# Swapping residues in a minibinder against a Dyadobacter protein

The target is a collagen triple helix repeat-containing protein from Dyadobacter.

Target sequence: MNAMKKQFTLAILLIGLVFMQGCKGPEGPAGPAGEGTPGATGPAGPTGPAGSANVFYSSWAAAGTWSKTTYNSLLRSYIDIAAPRITQDVLDKGLVLVYAKVNTSDNYVRQLPVTLKSQFTEEYIDYTLQINTLRIWSTPIAATVEPSTAYQFRYIVVPGGQAIRMNYEGLTYEEAKVLFNIKD

Starting binder sequence: EEYQANIIATRPLDGGRLLVATRATDEDGDEKISVAVWDNGRVSPYPIPAARIANASDEELIDIVDELAQ

A model of the two together, with the target as the first chain:
């Protein structure tokens, strides 16, 4: 199913009532500041700091060879990226952010989905999520276009059920790097 | 290969903002700590000397963020 639908679900759960209900009232501390700090790590996480939300991110990886298939009556290209942190919990309650570099001569990073338009071609790049797998799609819109094997992708997985109640969908890549302390 | 970033603490600030502290491990196994401000979906770095947080334990980082948010 469409990853955008999952992202809206996570965003709705991040409404501001949590901020106001858990704010620092005049009462003394109720214990550790657990309101914005979850009491447990994400599912299946390796050894890491206790009592915090786990966010996972990938290195940049080249697309490599694209496969073709007919999907929804259109011929499309796809690649599969192994993403073991995409669990059922992530699909139900979490969020996956996906970024692309599509021009080897610049450093621009684009968040998916994106339309890439040139003088003669146009392709739409989006993605679908399955357990353990991020599938990147490229769909030609104008003219037959073959997606580059040199396109690079990076993803961030935010597990569900954590006390992190911020809507990450609108983050720029630079903001995501600042927030999650991501190298490169 | 996947790398991990942990949000260690969040604390409310004036004006409905959040102070957010994060610890991440890079591909070299080095940990980096940062503090950021979340303001209505926008994120910016919080100015804090790197030496203040560079080797903070999670408990120390929580204490630092509590102090900064007061």
């Amino acid at each position: 199913m469409n990853a955008m639908k999952k992202q809206f679900t996570l965003a709705i759960l991040l409404i501001g009532l949590v901020f106001m209900q858990g704010c620092k009232g005049p009462e003394g501390p109720a214990g550790p500041a657990g309101e914005g700090t979850p009491g447990a790590t994400g599912p299946a996480g390796p050894t890491g700091p206790a009592g915090s939300a786990n966010v996972f991110y990938s290195s940049w990886a080249a697309a490599g060879t694209w496969s073709k298939t007919t999907y929804n009556s259109l011929l499309r290209s796809y690649i599969d990226i192994a993403a073991p942190r995409i669990t059922q919990d992530v699909l139900d309650k979490g969020l996956v952010l996906v970024y692309a570099k599509v021009n080897t001569s610049d450093n621009y990073v684009r968040q998916l989905p994106v339309t890439l338009k040139s003088q003669f071609t146009e392709e739409y790049i989006d993605y679908t999520l399955q357990i353990n797998t991020l599938r990147i799609w490229s769909t030609p819109i104008a003219a037959t276009v073959e997606p580059s094997t040199a396109y690079q992708f990076r993803y961030i997985v935010v597990p569900g059920g954590q006390a992190i109640r911020m809507n990450y969908e609108g983050l720029t890549y630079e903001e995501a790097k600042v927030l999650f302390n991501i190298k490169d | 290969e996947e790398y991990q970033a942990n949000i260690i603490a969040t604390r409310p600030l004036d004006g409905g903002r959040l102070l957010v502290a994060t610890r991440a491990t890079d591909e070299d196994g080095d940990e980096k700590i940062s503090v950021a401000v979340w303001d209505n979906g926008r994120v910016s770095p919080y100015p804090i000397p790197a030496a203040r947080i560079a080797n903070a334990s999670d408990e120390e980082l929580i204490d630092i963020v509590d102090e900064l948010a007061q």

Every structure and binding outcome here is a computed prediction of the interface, with no experiment behind it.

## 1. E2Q and A5E

If E2Q and A5E are tested together, the mutant should come out far behind the baseline, the best design so far. Both sit in the binder's first strand. Glu2 lies against target Pro84 and Arg85 and hydrogen-bonds to Tyr155, while Ala5 pairs its backbone with target Val55 and touches Phe180. The mutant cannot be placed reliably on the target. Removing a charge beside an arginine could be costly, as could adding one beside a phenylalanine.

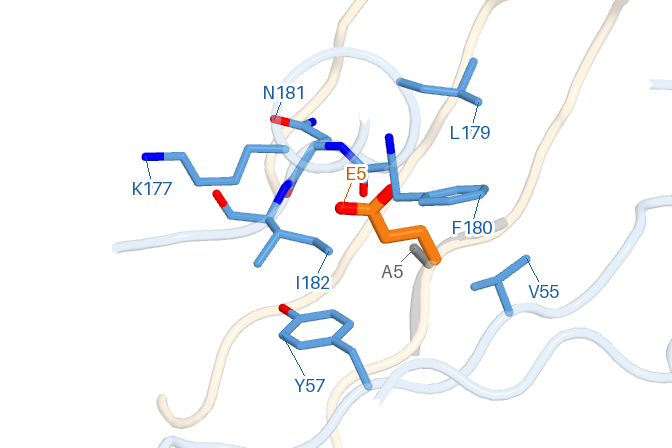
A5E overlaid on the baseline pose near target Val55, Tyr57 and Phe180, with the old side chain gray, the new one orange and target residues blue. In every panel, a dashed line is a polar contact in that particular model; the text counts only contacts that most of the models share.

## 2. Y3N and S34D

Introducing Y3N and S34D sharply lowers the binder's predicted affinity. Binder Tyr3 makes a backbone pair with target Tyr57 and rests against Tyr57, Ser58 and Ser59. Ser34, in the binder's third strand, meets target Asn181. No dependable pose emerges for the mutant, so either the lost ring or the new charge may be responsible.

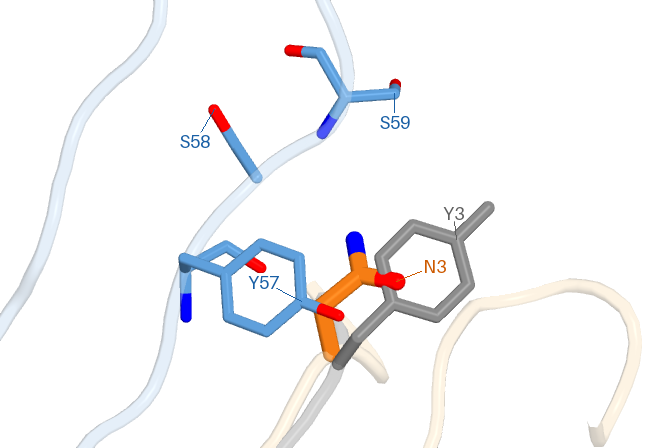
Y3N overlaid on the baseline pose beside target Tyr57, Ser58 and Ser59.

## 3. N6R, I7M, D28E and A36P

Under N6R, I7M, D28E and A36P, modelled binding is worse. In the baseline, Ile7 pairs with target Ala53 and Asp28 forms a salt bridge with target Lys183, while Asn6 and Ala36 only graze the target. The mutant's placement is uncertain. Proline lacks a backbone NH and could disrupt the third strand, but none of these swaps is isolated.

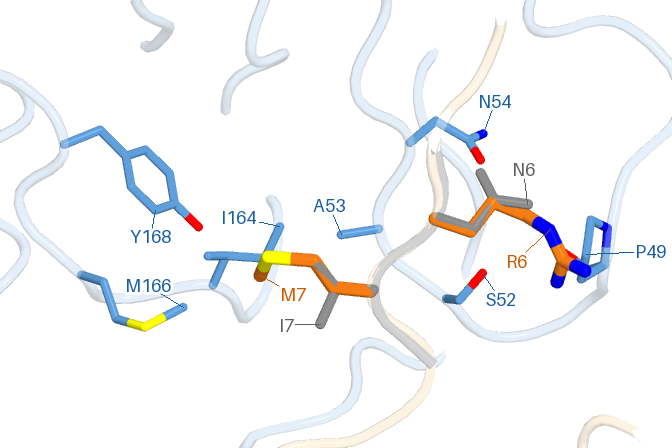
I7M and N6R overlaid on the baseline pose near target Ser52, Ala53 and Asn54.

## 4. D28T

The predicted binding call for D28T is a loss. Neutral threonine in this binder loop cannot keep the salt bridge to target Lys183 and finds no lasting partner. Binder Thr22 also loses its hydrogen bond to the target's Leu179 backbone and its contact with Phe180. The swap seems to loosen this region with nothing gained in return.

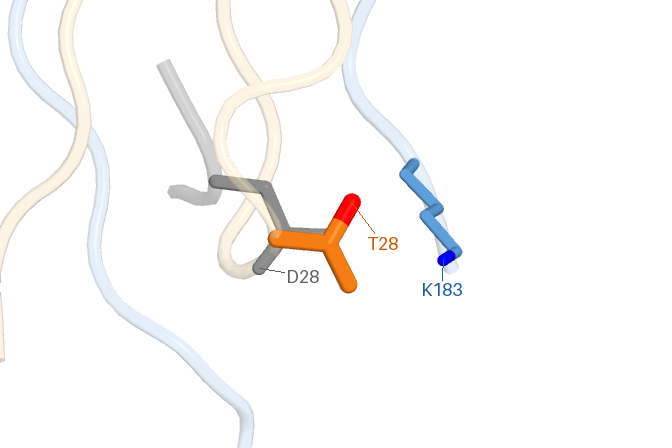
D28T beside target Lys183.

## 5. N6T, R11F, W38H and S44I

Modelling suggests that, with N6T, R11F, W38H and S44I, the binder loses much of its affinity. Asn6, Arg11 and Ser44 have little or no contact with the target, whereas Trp38, in the third strand, spreads across target Met166, Asn167, Tyr168, Leu171 and Leu179. The mutant has no trustworthy pose. A smaller, more polar histidine on this largely hydrophobic patch is the likeliest cause, though an unproven one.

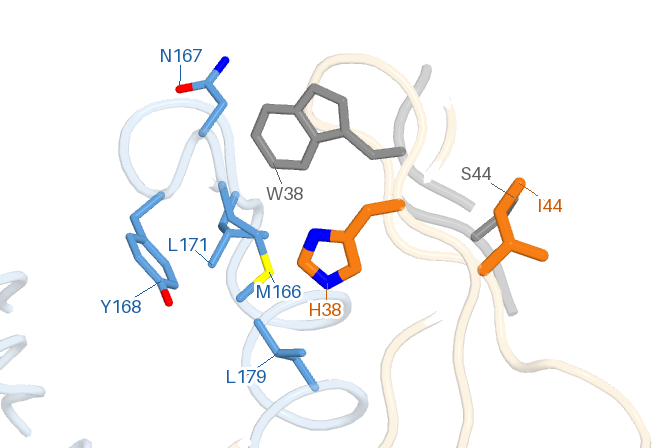
W38H and S44I with target Met166, Asn167, Tyr168, Leu171 and Leu179.

## 6. I8V, T10I and W38F

For the mutant carrying I8V, T10I and W38F, predicted binding strength shrinks greatly. In the baseline, Ile8 just brushes target Pro49, and Thr10 has no regular partner. Again the mutant's position is unresolved. Phenylalanine keeps position 38 aromatic and hydrophobic, so tryptophan's size may matter, although the other swaps could contribute.

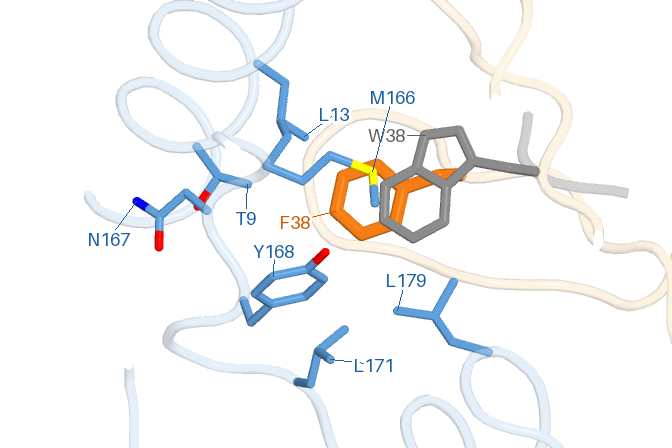
W38F with target Met166, Asn167, Tyr168, Leu171 and Leu179.

## 7. Y3T

If Y3T is tested, it should finish behind the baseline. Threonine suits strands and could in principle keep the backbone pairing with target Tyr57, yet the mutant finds no reliable pose. This lone swap suggests that the binder's tyrosine ring, lying along target residues 57 to 59, helps hold the strand in place.

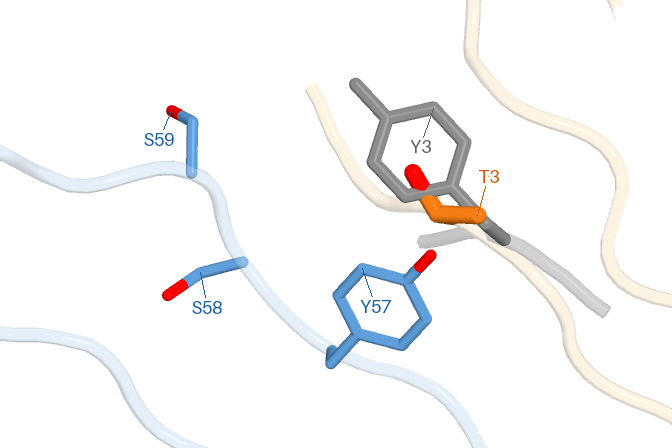
Y3T beside target Tyr57, Ser58 and Ser59.

## 8. I33N

Introducing I33N raises the predicted affinity, and this mutant becomes the baseline. Position 33, in the third strand, only skims target Asn181 before and after, so its own contacts do not explain the result. Elsewhere, binder Ala5 and Ile7 settle against target Val55, and Asn6 hydrogen-bonds to its backbone. The Thr22 contacts and the Asp28 salt bridge disappear, as in mutant 4, but here a snugger first strand may compensate.

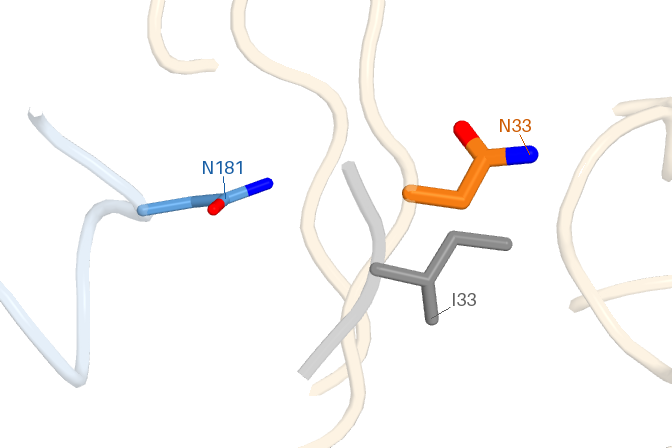
I33N beside target Asn181.

## 9. E1D and Q4P

Under E1D and Q4P, computed binding is better, and both swaps are kept. Glu1 made only glancing contact, whereas Asp1 pairs its backbone with target Ser59, extending the strand pairing. Pro4 keeps the contact that Gln4 had with target Phe56, and its nonpolar ring plausibly suits that aromatic neighbor. Binder Val43 loses a backbone hydrogen bond to target Glu175. The swaps cannot be credited separately.

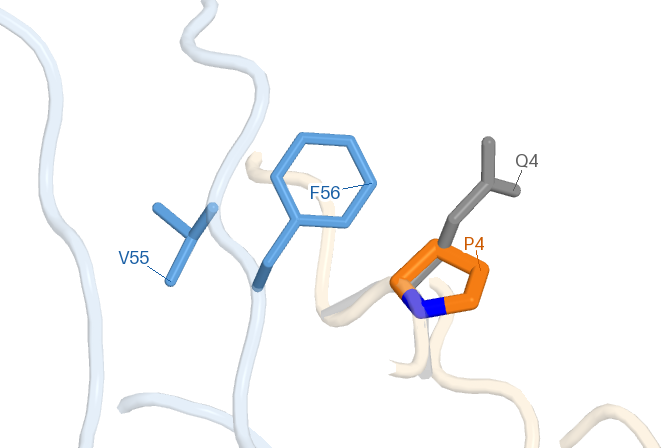
Q4P beside target Val55 and Phe56, with the old binder overlaid on the new pose.

## 10. T10V and N33V

The predicted call for T10V with N33V is a loss. In the current baseline, Thr10 hydrogen-bonds to target Gly51. Valine gives up those bonds, stays against Gly51 and reaches target Ile164. Binder Ile7 gains contact with target Phe180 and Thr22 recovers its contacts, while Ser34 leaves target Asn181. Val33 remains marginal, and this mixed exchange does not clearly explain the result.

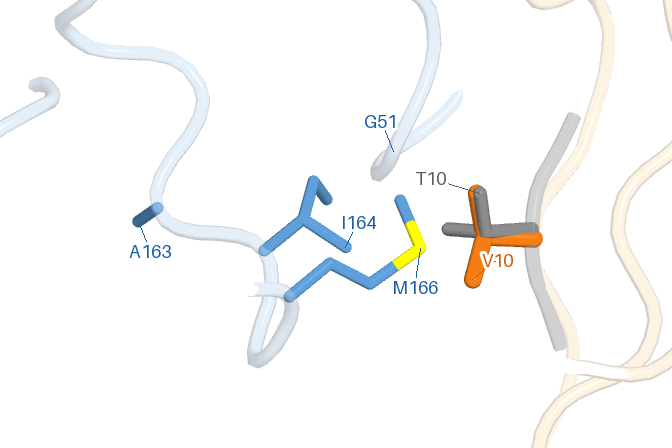
T10V near target Gly51, Ala163, Ile164 and Met166.

## 11. P12Y, S34E and D66G

Modelling suggests that P12Y, S34E and D66G together cost the binder a great deal of affinity. Of the original residues, only Ser34 has a steady target contact, with Asn181, and the mutant cannot be positioned with any certainty. As in mutant 2, an acid at position 34 accompanies a large drop. Glycine at 66 might also weaken the binder's helix.

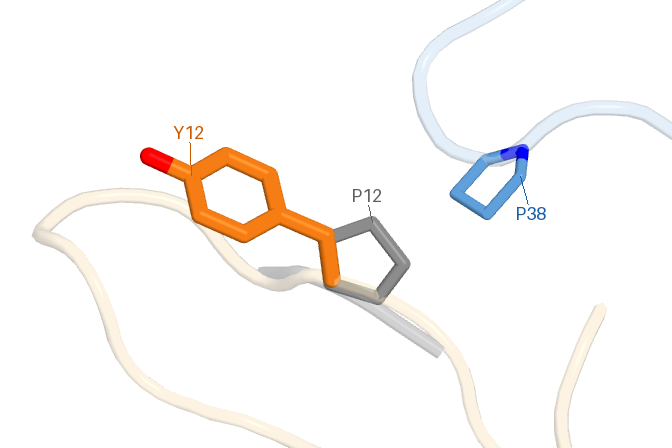
P12Y overlaid on the baseline pose near target Pro38.

## 12. N6R, A36S and W38F

For the mutant with N6R, A36S and W38F, predicted binding weakens. Phe38 still touches target Met166 and Asn167 but no longer covers Tyr168, Leu171 or Leu179, supporting the idea that this patch needs a larger ring. Arg6 loses the hydrogen bond that Asn6 made to target Val55, and Ser36 stays peripheral. Either loss could outweigh a new contact between binder Lys32 and target Asn181.

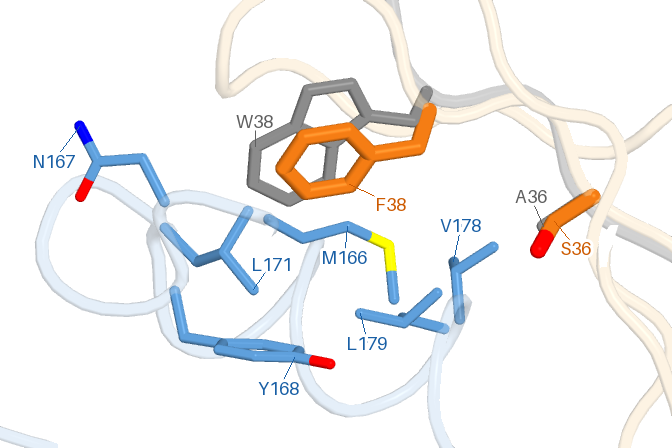
W38F and A36S with target Met166, Asn167, Tyr168, Leu171, Val178 and Leu179.

## 13. A5I, L18M and K32L

If A5I, L18M and K32L are tested together, they should trail the baseline. Each keeps its old contacts and gains on the target: Ile5 reaches Ile182, Met18 reaches Pro29 and Leu32 reaches Lys183. However, the pose shifts. Binder Val43 regains its bond to target Glu175, but Asn6 and Ile7 lose their hold on target Val55, and Ile7 unpairs from Ala53. Extra bulk, perhaps at position 5, may pry the strands apart.

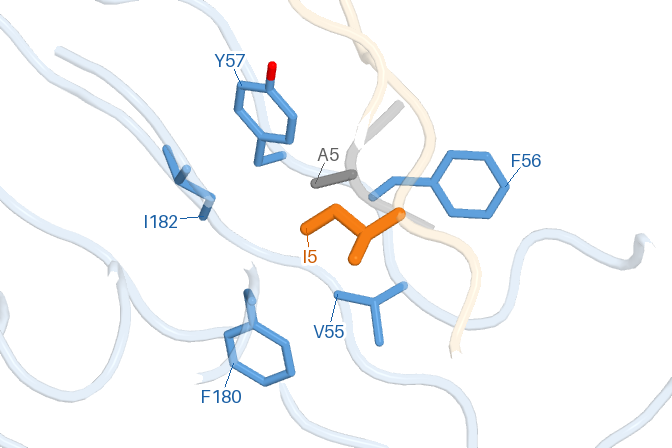
A5I among target Val55, Phe56, Tyr57, Phe180 and Ile182.

## 14. T10V, K32S and S34G

Introducing T10V, K32S and S34G raises the modelled affinity, and all three enter the baseline. Ser32 keeps the backbone hydrogen bond to target Asn181 and adds one through its side chain, while Gly34 draws back from that residue. Val10 again trades its bonds to target Gly51 for contact with Ile164, and binder Ile7 and Thr22 again engage target Phe180. Binder Ala5 leaves Phe180, and Asp26 loses its salt bridge to target Lys183.

Because T10V also appears in mutant 10, the different outcome probably lies at binder positions 32 to 34, where small or polar residues may fit around Asn181 better.

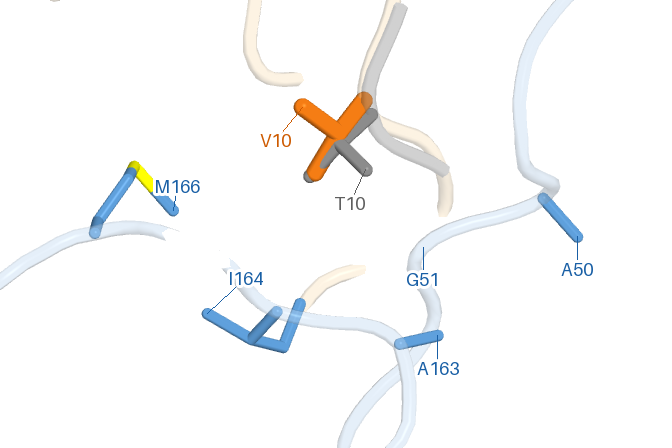
T10V near target Ala50, Gly51, Ala163, Ile164 and Met166.

## 15. D1N, D14P, D30K and I62R

Under D1N, D14P, D30K and I62R, predicted binding improves, and the baseline takes all four. Asp1 has only a slight contact in the preceding model, and Asn1 restores the backbone pairing with target Ser59. The other positions have no lasting target contact before or after. The swaps make the binder less negative and could affect its fold, so the cause remains open.

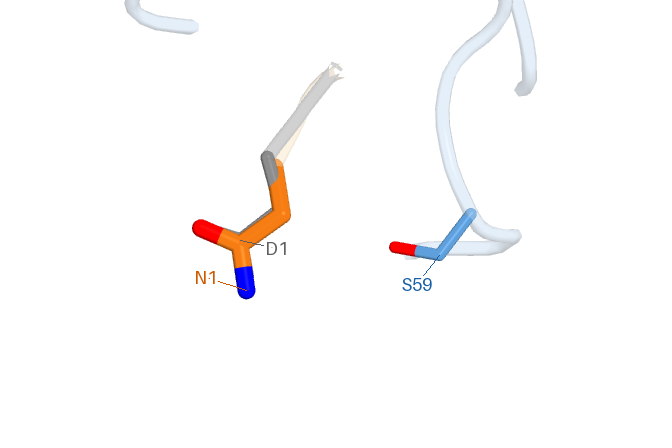
D1N beside target Ser59.

## 16. E2S

The computed call for E2S is a heavy loss. Binder Glu2 lies along target Ala83, Pro84, Arg85 and Tyr155, hydrogen-bonding to the Arg85 backbone and to Tyr155. With serine, no convincing pose remains. This single swap shows how much the prediction depends on Glu2, presumably because serine has neither its reach nor its carboxylate.

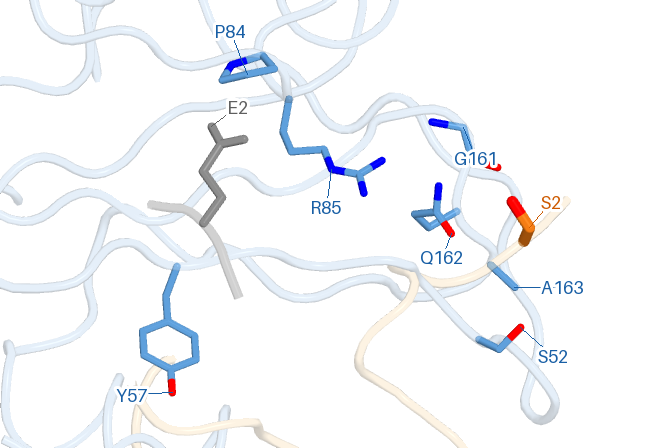
E2S overlaid on the baseline pose near target Tyr57, Pro84 and Arg85.

## 17. E2N and Y3F

Modelling suggests that, with E2N and Y3F, the binder's affinity falls steeply. The mutant has no settled position, so neither Glu2's hydrogen bonds nor Tyr3's contacts with target Tyr57 and Ser59 can be shown to survive. Phenylalanine keeps the ring, whereas asparagine is shorter than glutamate and neutral. Given mutant 16, position 2 is the stronger suspect.

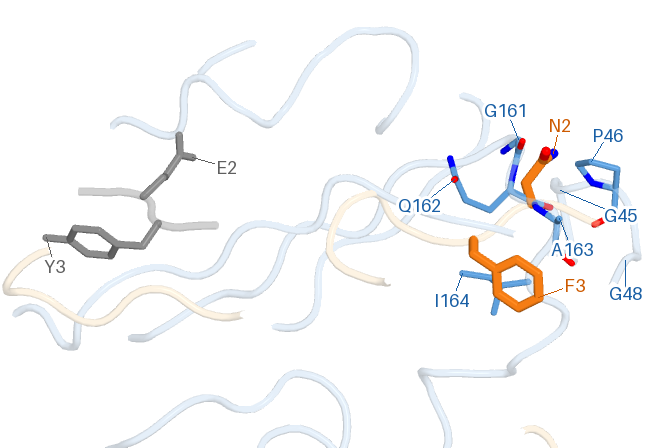
E2N and Y3F overlaid on the baseline pose, with target Gly45, Pro46, Gly48 and Gly161 to Ile164.

## 18. N6H and R42Y

For the mutant with N6H and R42Y, expected binding strength drops sharply. Arg42, in the binder's fourth strand, forms a salt bridge with target Glu175 and hydrogen-bonds to the Gly170 backbone. Neutral tyrosine keeps neither interaction. His6 trades the bond to target Val55 for contact with Ser52 and Ala53. The pose shifts, separating binder Asn1 from target Ser59, and binder Ala5 from Tyr57 and Ile182. Both swaps plausibly contribute.

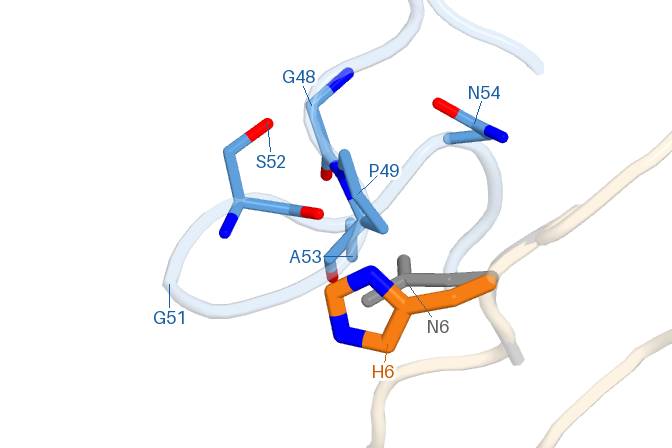
N6H near target Ser52, Ala53 and Asn54, with the old binder overlaid on the new pose.

## The best design and what the target favors

Mutant 15 is the best overall, with a confidently modelled interface and far better predicted binding than the start. It carries E1N, Q4P, T10V, D14P, D30K, K32S, I33N, S34G and I62R.

Final binder sequence: NEYPANIIAVRPLPGGRLLVATRATDEDGKESNGVAVWDNGRVSPYPIPAARIANASDEELRDIVDELAQ

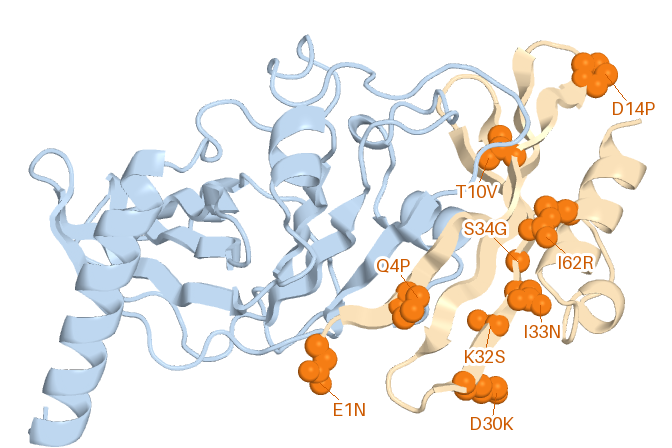
The final complex, with the target pale blue, the binder pale orange and side chains that differ from the start as orange spheres.

The predictions favor a binder whose residues 1, 3, 5 and 7 pair backbones with target Ser59, Tyr57, Val55 and Ala53. Along this strand, single swaps support glutamate at 2, by target Arg85 and Tyr155, and tyrosine at 3. Combined swaps point less firmly to proline at 4 against target Phe56, a small alanine at 5 and a hydrogen-bonding asparagine at 6.

The target's hydrophobic surface around Ile164, Met166, Leu171, Leu179 and Phe180 is covered by binder Ile7, Val10, Leu18, Val20, Val43 and, most broadly, Trp38. At its edges, the models favor a positive Arg42 facing target Glu175, and small or polar residues at binder positions 32 to 34 beside target Asn181. Salt bridges to target Lys183 appear dispensable when other contacts compensate.

The predictions argue against shortening or neutralizing Glu2 and against removing the ring of Tyr3. On evidence from combined swaps only, they also disfavor a smaller ring at 38, an acid at 34, loss of the charge at 42, and bulk at 5 or 6 that could disturb the strand pairing.